Mutating an Antibody Fv Against a Roadblock/LAMTOR2 Domain Protein

The target was a Roadblock/LAMTOR2 domain-containing protein from Chloracidobacterium, and the binder was an antibody Fv. Every structure and binding effect described here was predicted by computation, not measured.

Target sequence: MTFLELLEGILARVEGSVGIAIMGLDGLAIEQAQVPSKMELGERVALIATSHATLLRNTMRMSSDTGVGALSELTLMSDEFLLVVRLIGREYFIILALSPGGNLGRARFELRKAHLLLEREFV

Starting design: VH: QVQLVQSGAEVKKPGSSVKVSCKASGYNFNLYEMHWVRQAPGQGLEWIGYIAPIFDEAEYNQNFKDKATITADESTNTAYMELSSLRSEDTAFYFCARDEGSSDYWGQGTTVTVSS VL: DIQLTQSPSSLSASVGDRVTMSCKSSQSSNNGGDSINAIAWYQQKPGKAPKLLIYWYRRLASGVPSRFSGSGSGTDFTLTISSLQPEDIATYYCHQARYPPTFGGGTKLEIK

Backbone model:
């Protein structure tokens, strides 16, 4: 299974999906995919992911420094998007953007599965 | 190459149970969902549920929640579906399938016949 | 749950004909505002497992002849065979992968 096939499968199974990306914490995309009827909106997901990489690095550092433990996931809710972020090791993350009212529970489950699959690829 | 090989046909009496197996080869069994699909004679396809072997977690169509139990054995690369309290309307072909975006892999199907 | 309604339930055509069949999705109460984009089409011949033809409502699966195509918008989707061949005798199912996954009732295609 390719990264693209993995990402497209997640988009297909999660109601409200817009776009998804596997990112380095440096802000560079490894792979991305969008729902075909939402191509322009889905392409914004990579920009959103890039802009949030610094937030993620800071949050990971703060969690480690304060003894909270390793950050595993982050959910951001806004007027236009639900953003579900799952950390993959110390250098990568996956981000899924949903329309408002999207299925957050399914999204979290799918990203948990993807994390375990991807973790074996990034060892 | 990916192969899904299912157990053979079963003839069962009402009230009994049956366990259908699906042995996978040619890929890492643990990393993919295994789905089960029913097809009654002359009828369409009906999704039963799936298992994610890496989590040992299964989810079901609500219509099958009290009928089907889906499990996996990672040591033998085999998924199982058990149907309980069999009735004549459970007579059908049962398929296992590996879900993959641009392509799917299906078992050959297992006929379960429930008759007195 | 999303229900898929296929029409017609059966269809008869001659070799060489252009054939179309329809899949219409119910839009359950949808807080995300989405149409279903992940419609797939399957071909099933008697005694055999289904075979994927089209995914993402319009993308052709690997090894599938180019006479097959998919299209659609909103809740309405179409499978087209541009020039029917004898080996295309089958029942065709649409499918959507959003949890819980569902299939349409099928369109049985026969050759006159």
């Amino acid at each position: 299974m390719t990264f693209l096939e993995l990402l497209e499968g997640i988009l297909a199974r999660v109601e409200g999906s817009v776009g998804i990306a596997i990112m380095g914490l440096d802000g560079l995309a490894i792979e991305q995919a969008q729902v075909p009827s939402k191509m322009e909106l889905g392409e914004r997901v990579a920009l959103i992911a890039t802009s949030h990489a610094t937030l993620l690095r800071n949050t990971m550092r703060m969690s480690s420094d304060t003894g909270v433990g390793a950050l595993s996931e982050l959910t951001l809710m806004s007027d236009e998007f639900l953003l579900v972020v799952r950390l993959i090791g110390r250098e990568y993350f996956i981000i899924l953007a949903l329309s408002p009212g999207g299925n957050l529970g399914r999204a979290r489950f799918e990203l948990r599965k993807a994390h375990l699959l991807l973790e074996r690829e990034f060892v | 190459q990916v192969q899904l090989v299912q157990s053979g046909a079963e003839v069962k009496k009402p009230g009994s149970s049956v366990k259908v197996s699906c042995k996978a080869s040619g890929y890492n069994f643990n990393l993919y969902e295994m789905h089960w699909v029913r097809q009654a004679p002359g009828q369409g396809l009906e999704w039963i549920g799936y298992i994610a072997p890496i989590f040992d977690e299964a989810e079901y169509n609500q219509n099958f929640k009290d009928k089907a139990t889906i499990t996996a054995d990672e040591s033998t690369n085999t998924a199982y579906m058990e149907l309980s309290s069999l009735r004549s309307e459970d007579t059908a072909f049962y398929f296992c399938a590996r879900d993959e975006g641009s392509s799917d892999y299906w078992g050959q199907g297992t006929t379960v016949t429930v008759s007195s | 749950d999303i229900q898929l309604t296929q029409s017609p339930s059966s269809l008869s055509a001659s070799v060489g004909d252009r054939v179309t069949m329809s899949c219409k999705s119910s839009q359950s109460s949808n807080n995300g505002g989405d149409s279903i984009n992940a419609i797939a089409w399957y071909q099933q011949k008697p005694g055999k497992a289904p075979k994927l033809l089209i995914y993402w409502y319009r993308r052709l699966a690997s090894g599938v002849p180019s006479r097959f195509s998919g299209s659609g918008s909103g809740t309405d989707f179409t499978l087209t065979i541009s020039s029917l061949q004898p080996e295309d005798i089958a029942t065709y199912y649409c499918h959507q992968a959003r949890y819980p996954p569902t299939f349409g009732g099928g369109t049985k295609l026969e050759i006159k």

Residues are numbered sequentially along each chain, not by an antibody scheme. Binder residues are labelled heavy or light, and all others belong to the target.

In the starting model, the heavy chain lay along the target's C-terminal helix. Heavy Phe55 rested on Phe109, Arg112, Lys113 and Leu116, and heavy Leu31 on Leu117 and Arg120, while salt bridges joined heavy Glu33 to Lys113 and heavy Glu59 to Arg106. The light chain covered the end of the first helix and the nearby loops, with light Trp56 against Glu8, Leu11, Ala12, Val35 and Pro36. Each new design was made from, and compared with, the best so far, called the incumbent.

1. Following light Asn30Tyr, the complex showed improved predicted binding. In CDR-L1, the asparagine had only grazed Glu15, whereas the tyrosine lay against both Glu15 and Gly101, suggesting that a large ring suited the space between these target loops. Changes elsewhere may also have mattered: heavy Glu33 gained a salt bridge to Arg13 and heavy Ile54 reached Leu117 and Arg120, although heavy Ser102 lost its hydrogen bond to Glu5. This design became the incumbent.

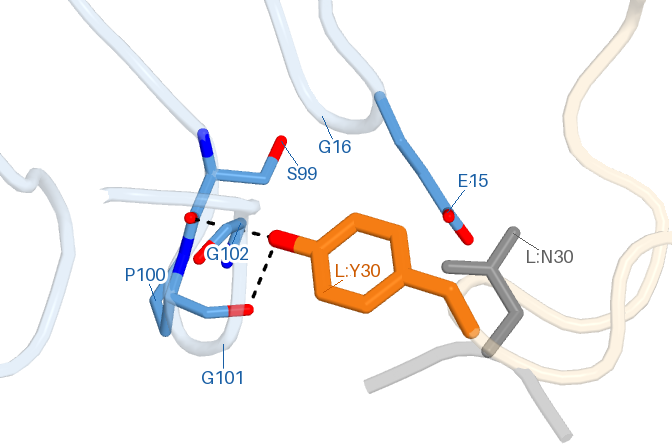
Light Asn30Tyr near target Glu15 and Gly101, with the old side chain in gray, the new one in orange and target residues in blue. Each close-up shows one of several predicted models, with close polar atoms joined by dashes; a bond that most other predictions lack is treated as absent in the text.

2. If light Arg59Asn + light Arg98Phe were made, the prediction ran, binding would probably be improved. In CDR-L3, the phenylalanine kept the arginine's backbone hydrogen bond with Ala12 and added packing from Ala12 through Glu15. In CDR-L2, the asparagine gave up a salt bridge to Glu8. The new packing plausibly outweighed that loss, but the pose also shifted, and neither mutation was tried alone. Both were carried forward.

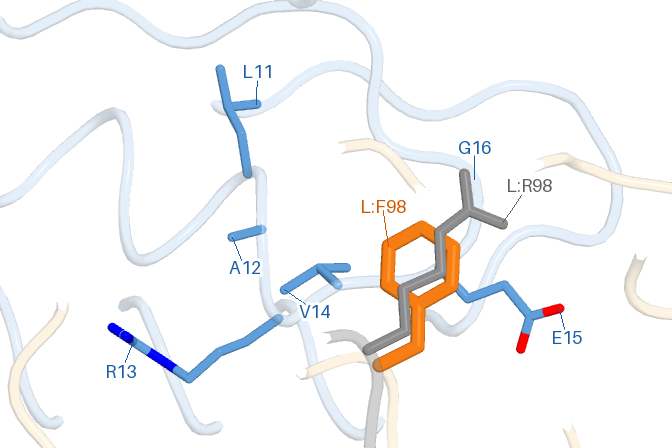
Light Arg98Phe beside the target stretch from Leu11 to Gly16.

3. Predicted affinity after heavy Tyr32Pro + light Tyr30Ile stood below that of the incumbent. Heavy Tyr32, in CDR-H1, had leaned on Leu117, but the proline made no lasting contact. Light Ile30 touched Asn103 in place of the tyrosine's Glu15, Gly101 and Gly102. Removing either ring could have been responsible, as could proline's restriction of the backbone. Neither mutation was kept.

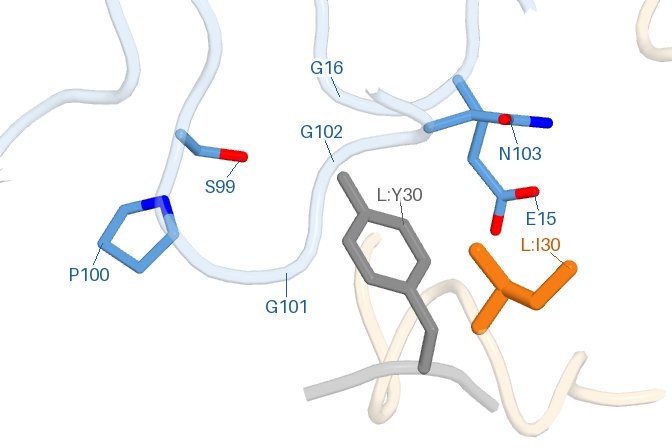
Light Tyr30Ile with target Glu15, Gly16 and the loop from Ser99 to Asn103.

4. Following light Ser28Ala + light Tyr99Pro, the complex showed severely impaired binding in the prediction. Light Ser28, in CDR-L1, had hydrogen-bonded to Glu15, and light Tyr99, in CDR-L3, had lain against Arg106. The mutant could not be placed reliably on the target, so its contacts were unknown. Alanine lacks the serine hydroxyl, and a proline next to two existing prolines may have distorted CDR-L3, but either explanation was conjecture. The design was discarded.

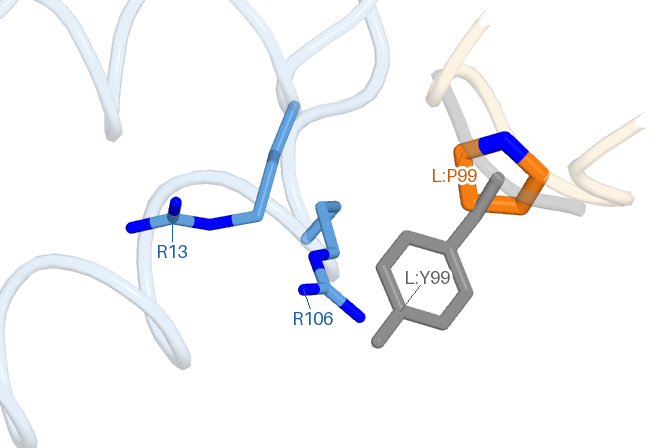
Light Tyr99Pro with target Arg13 and Arg106.

5. If heavy Phe55Leu were made, binding would probably be strengthened, according to the calculation. In CDR-H2, the leucine retained Phe109 and Leu116 as neighbours and exchanged Arg112 for Lys113. A smaller hydrophobic side chain may have let the loop settle better on the helix, since heavy Ile54 gained contact with Leu117. Heavy Glu33 also traded a salt bridge with Arg106 for one with Arg13. The leucine was retained.

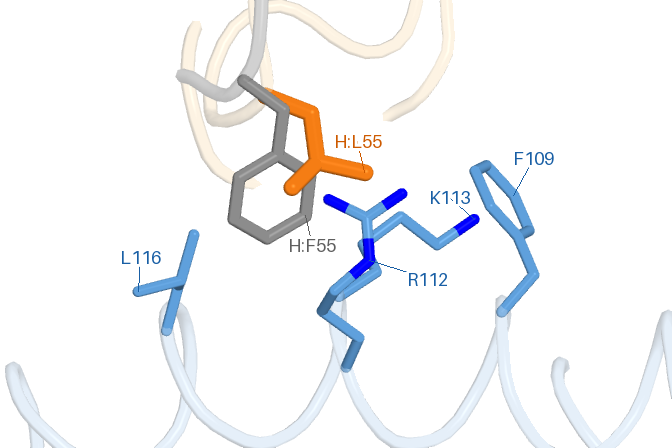
Heavy Phe55Leu among target Phe109, Arg112, Lys113 and Leu116, with the old binder laid onto the new pose.

6. Computed affinity after heavy Tyr50Val + heavy Glu59Leu stood far below that of the incumbent. Within CDR-H2, heavy Leu59 lay against Arg106 and Phe109 but could not reproduce the glutamate's salt bridge to Arg106. Heavy Tyr50 had brushed both of those target residues, and the valine brushed only Arg106. The lost charge pair was a likely cause, although removal of the tyrosine's bulk may have contributed. The incumbent remained.

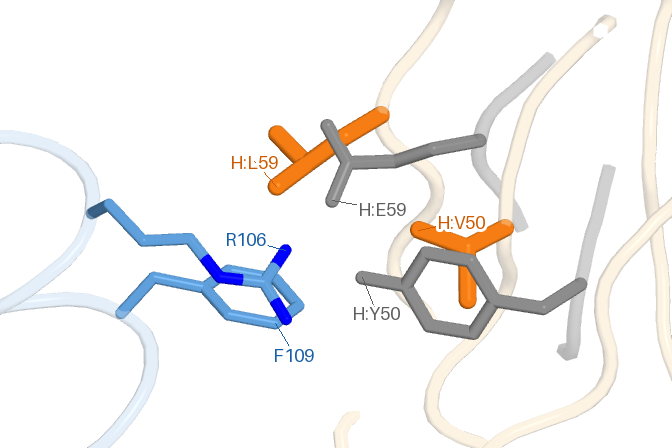
Heavy Tyr50Val + heavy Glu59Leu beside target Arg106 and Phe109.

7. Following heavy Glu59Val alone, the modelled complex showed impaired binding. The valine met Phe109, but the salt bridge to Arg106 disappeared, as did a distant one between light Asp34 and Lys38. Together with the previous design, this suggested that hydrophobic contact at this position was a poor substitute for a carboxylate facing the arginine. The glutamate stayed.

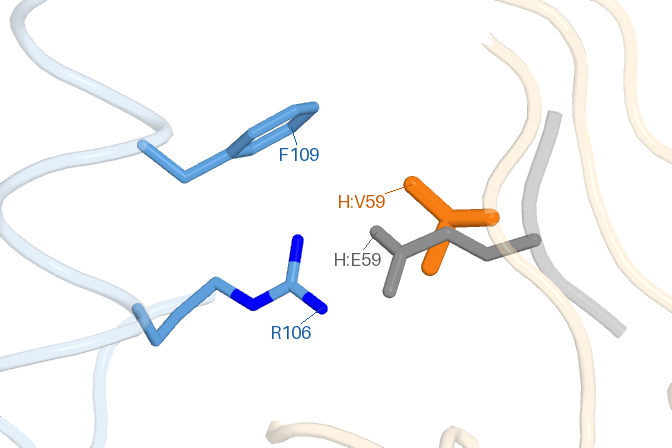
Heavy Glu59Val beside target Arg106 and Phe109.

8. If heavy Leu31Asp were made, binding would be expected to improve. The CDR-H1 leucine had rested on Met1 and Leu117. The aspartate still touched Met1, and it also hydrogen-bonded to that residue's backbone and formed a salt bridge with Arg120. Next to it, heavy Tyr32 gained a hydrogen bond to Glu5. Despite its hydrophobic neighbours, this site apparently preferred a side chain able to use its polar groups. The mutation was carried forward.

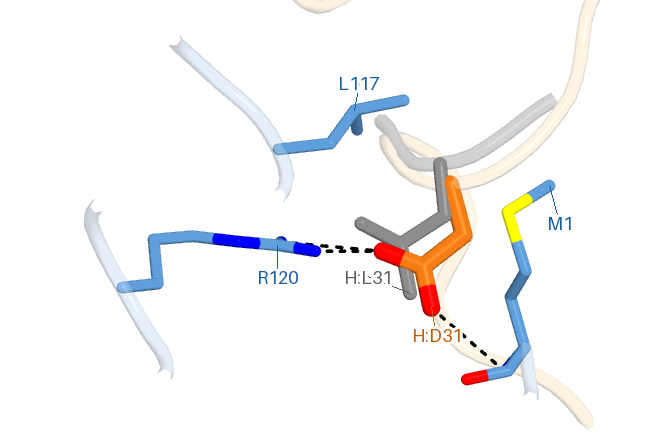
Heavy Leu31Asp with target Met1, Leu117 and Arg120.

9. Predicted affinity after heavy Asn28Thr stood about level with that of the incumbent. Both small polar side chains made only glancing contact with Arg120, consistent with a CDR-H1 position at the rim of the interface. The asparagine was left in place.

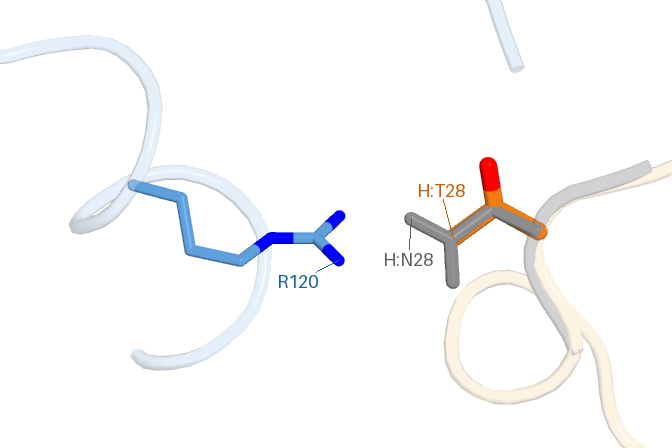
Heavy Asn28Thr near target Arg120.

10. Following heavy Gly101Val + light Ala97Lys, the complex showed essentially unchanged computed binding. In CDR-H3, the valine skimmed Glu8, Gly9 and Ala12, where the glycine had made no consistent contact. In CDR-L3, the lysine sat on Ala12 as the alanine had, without finding a partner for its charge. Light Asn37 meanwhile exchanged hydrogen bonds to Leu11, Ser17 and Lys38 for one to Ser37. The added bulk seemed to buy little, and neither mutation was adopted.

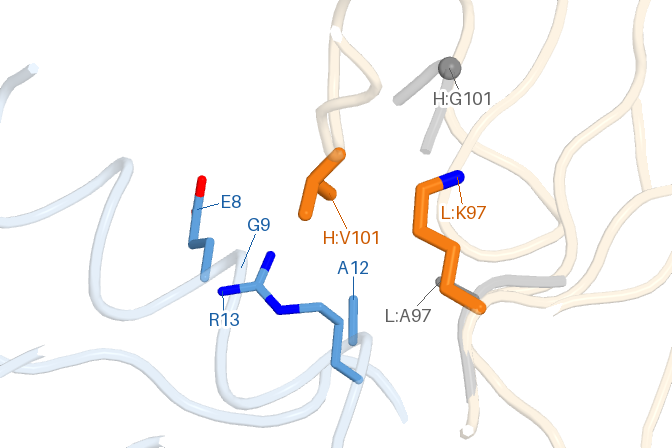
Heavy Gly101Val + light Ala97Lys with target Glu8, Gly9, Ala12 and Arg13.

11. If heavy Tyr32Phe + heavy Glu33Asp were made, predicted binding would be largely untouched. In CDR-H1, the phenylalanine stayed on Met1 but had no hydroxyl to offer Glu5. The shorter aspartate kept the salt bridge to Lys113 and lost that to Arg13, while escaping the like charge of Glu110. Relief of that repulsion may have offset the losses, or the lost bonds may have been worth little. The incumbent was retained.

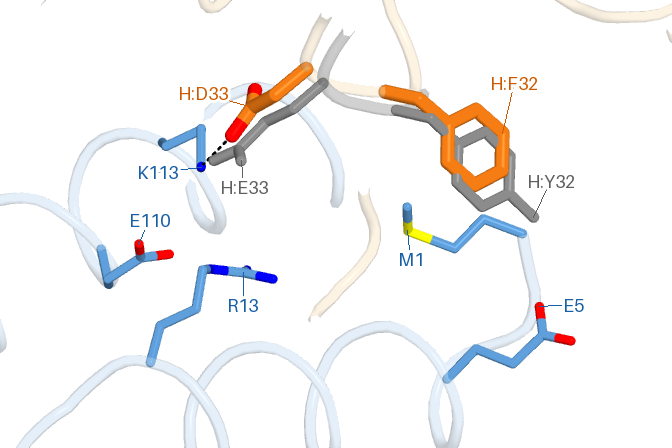
Heavy Tyr32Phe + heavy Glu33Asp with target Met1, Glu5, Arg13, Glu110 and Lys113.

12. Modelled affinity after heavy Gly101Val alone stood roughly level with that of the incumbent. The valine again made only faint contact with Glu8, Gly9 and Ala12, apparently too little to distinguish it from glycine. This implied that light Ala97Lys had also been nearly neutral in design 10. The glycine stayed.

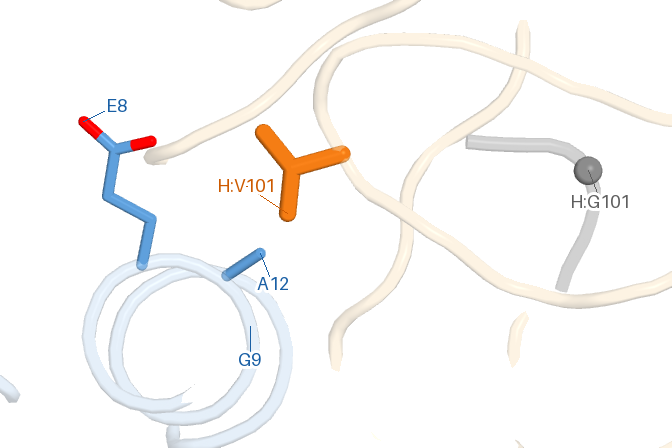
Heavy Gly101Val near target Glu8, Gly9 and Ala12, with the old binder superimposed on the new pose.

13. Following heavy Asn30Leu + heavy Glu100Arg, the complex showed improved predicted binding. In CDR-H3, the glutamate had scarcely reached Arg13, whereas the arginine lay against Glu5 and formed a salt bridge with it. In CDR-H1, the leucine remained as marginal to Leu117 and Arg120 as the asparagine had been. Elsewhere, light Arg58 gained contact with Pro36 and light Asn37 lost its hydrogen bond to Lys38. The new charge pair offered a plausible explanation, but the two mutations were never separated. Both were kept.

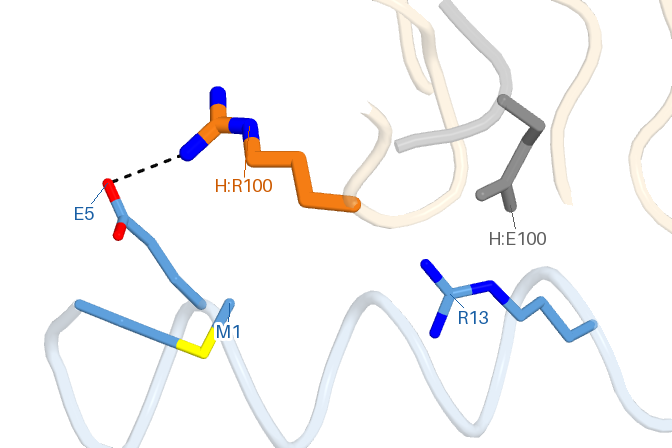
Heavy Glu100Arg with target Met1, Glu5 and Arg13, the old binder overlaid on the new pose.

14. If light Tyr30Phe + light Asp34Thr were made, binding would be expected to stay about the same. Neither new CDR-L1 residue held a stable contact, so the tyrosine's packing on Glu15, Gly101 and Asn103 was lost along with the aspartate's salt bridge to Lys38. Heavy Tyr50 gained a hydrogen bond to Arg106, but the contacts did not readily explain why the losses cost so little. The result cautioned against attributing the gain in design 1 solely to the tyrosine's own contacts. The incumbent remained.

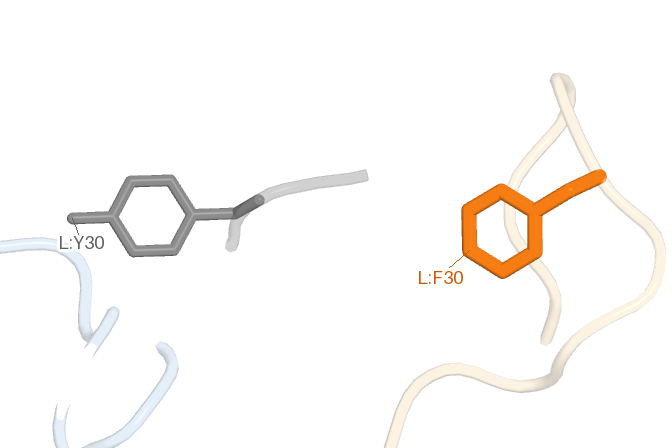
Light Tyr30Phe, with the old binder laid onto the new pose and no target residue near enough to be drawn.

The best design overall was design 13, which had a confidently modelled interface and was predicted to bind far better than the start. It carried heavy Asn30Leu + heavy Leu31Asp + heavy Phe55Leu + heavy Glu100Arg + light Asn30Tyr + light Arg59Asn + light Arg98Phe.

Final design: VH: QVQLVQSGAEVKKPGSSVKVSCKASGYNFLDYEMHWVRQAPGQGLEWIGYIAPILDEAEYNQNFKDKATITADESTNTAYMELSSLRSEDTAFYFCARDRGSSDYWGQGTTVTVSS VL: DIQLTQSPSSLSASVGDRVTMSCKSSQSSYNGGDSINAIAWYQQKPGKAPKLLIYWYRNLASGVPSRFSGSGSGTDFTLTISSLQPEDIATYYCHQAFYPPTFGGGTKLEIK

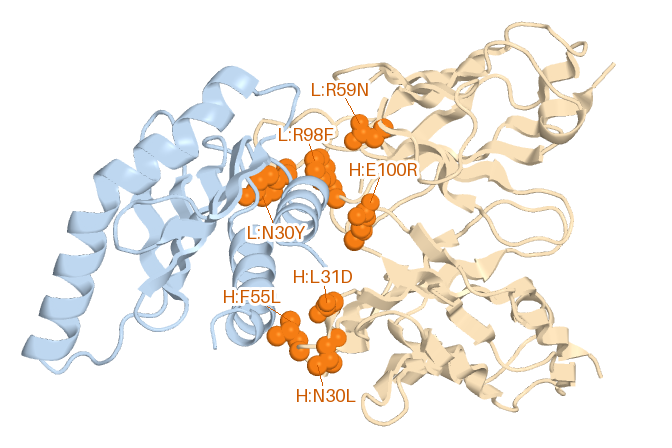
The whole final complex, with the target in pale blue, the binder in pale orange and the side chains that differ from the start as orange spheres.

Against this target, the predictions favored a heavy chain with a hydrophobic centre surrounded by matched charges. Heavy Ile54 and heavy Leu55 covered the helix face around Phe109, Leu116 and Leu117, with leucine preferred to phenylalanine at heavy 55. Acidic side chains suited heavy 31, heavy 33 and heavy 59, opposite Arg120, Lys113 and Arg106 respectively. Arginine at heavy 100 complemented Glu5, although its support came from a paired mutation.

On the light chain, the favored designs placed aromatic rings around the end of the first helix: light Trp56 over Leu11, Ala12 and the Val35 loop, light Phe98 along Ala12 to Glu15, and light Tyr30 near Glu15, where phenylalanine was also tolerated. The changes tried at heavy 28, heavy 101 and light 97 offered little, and salt bridges to Glu8 and Lys38 appeared dispensable. The predictions argued against trading heavy Glu59 for a hydrophobic residue and, less certainly because other mutations accompanied them, against prolines in place of heavy Tyr32 or light Tyr99.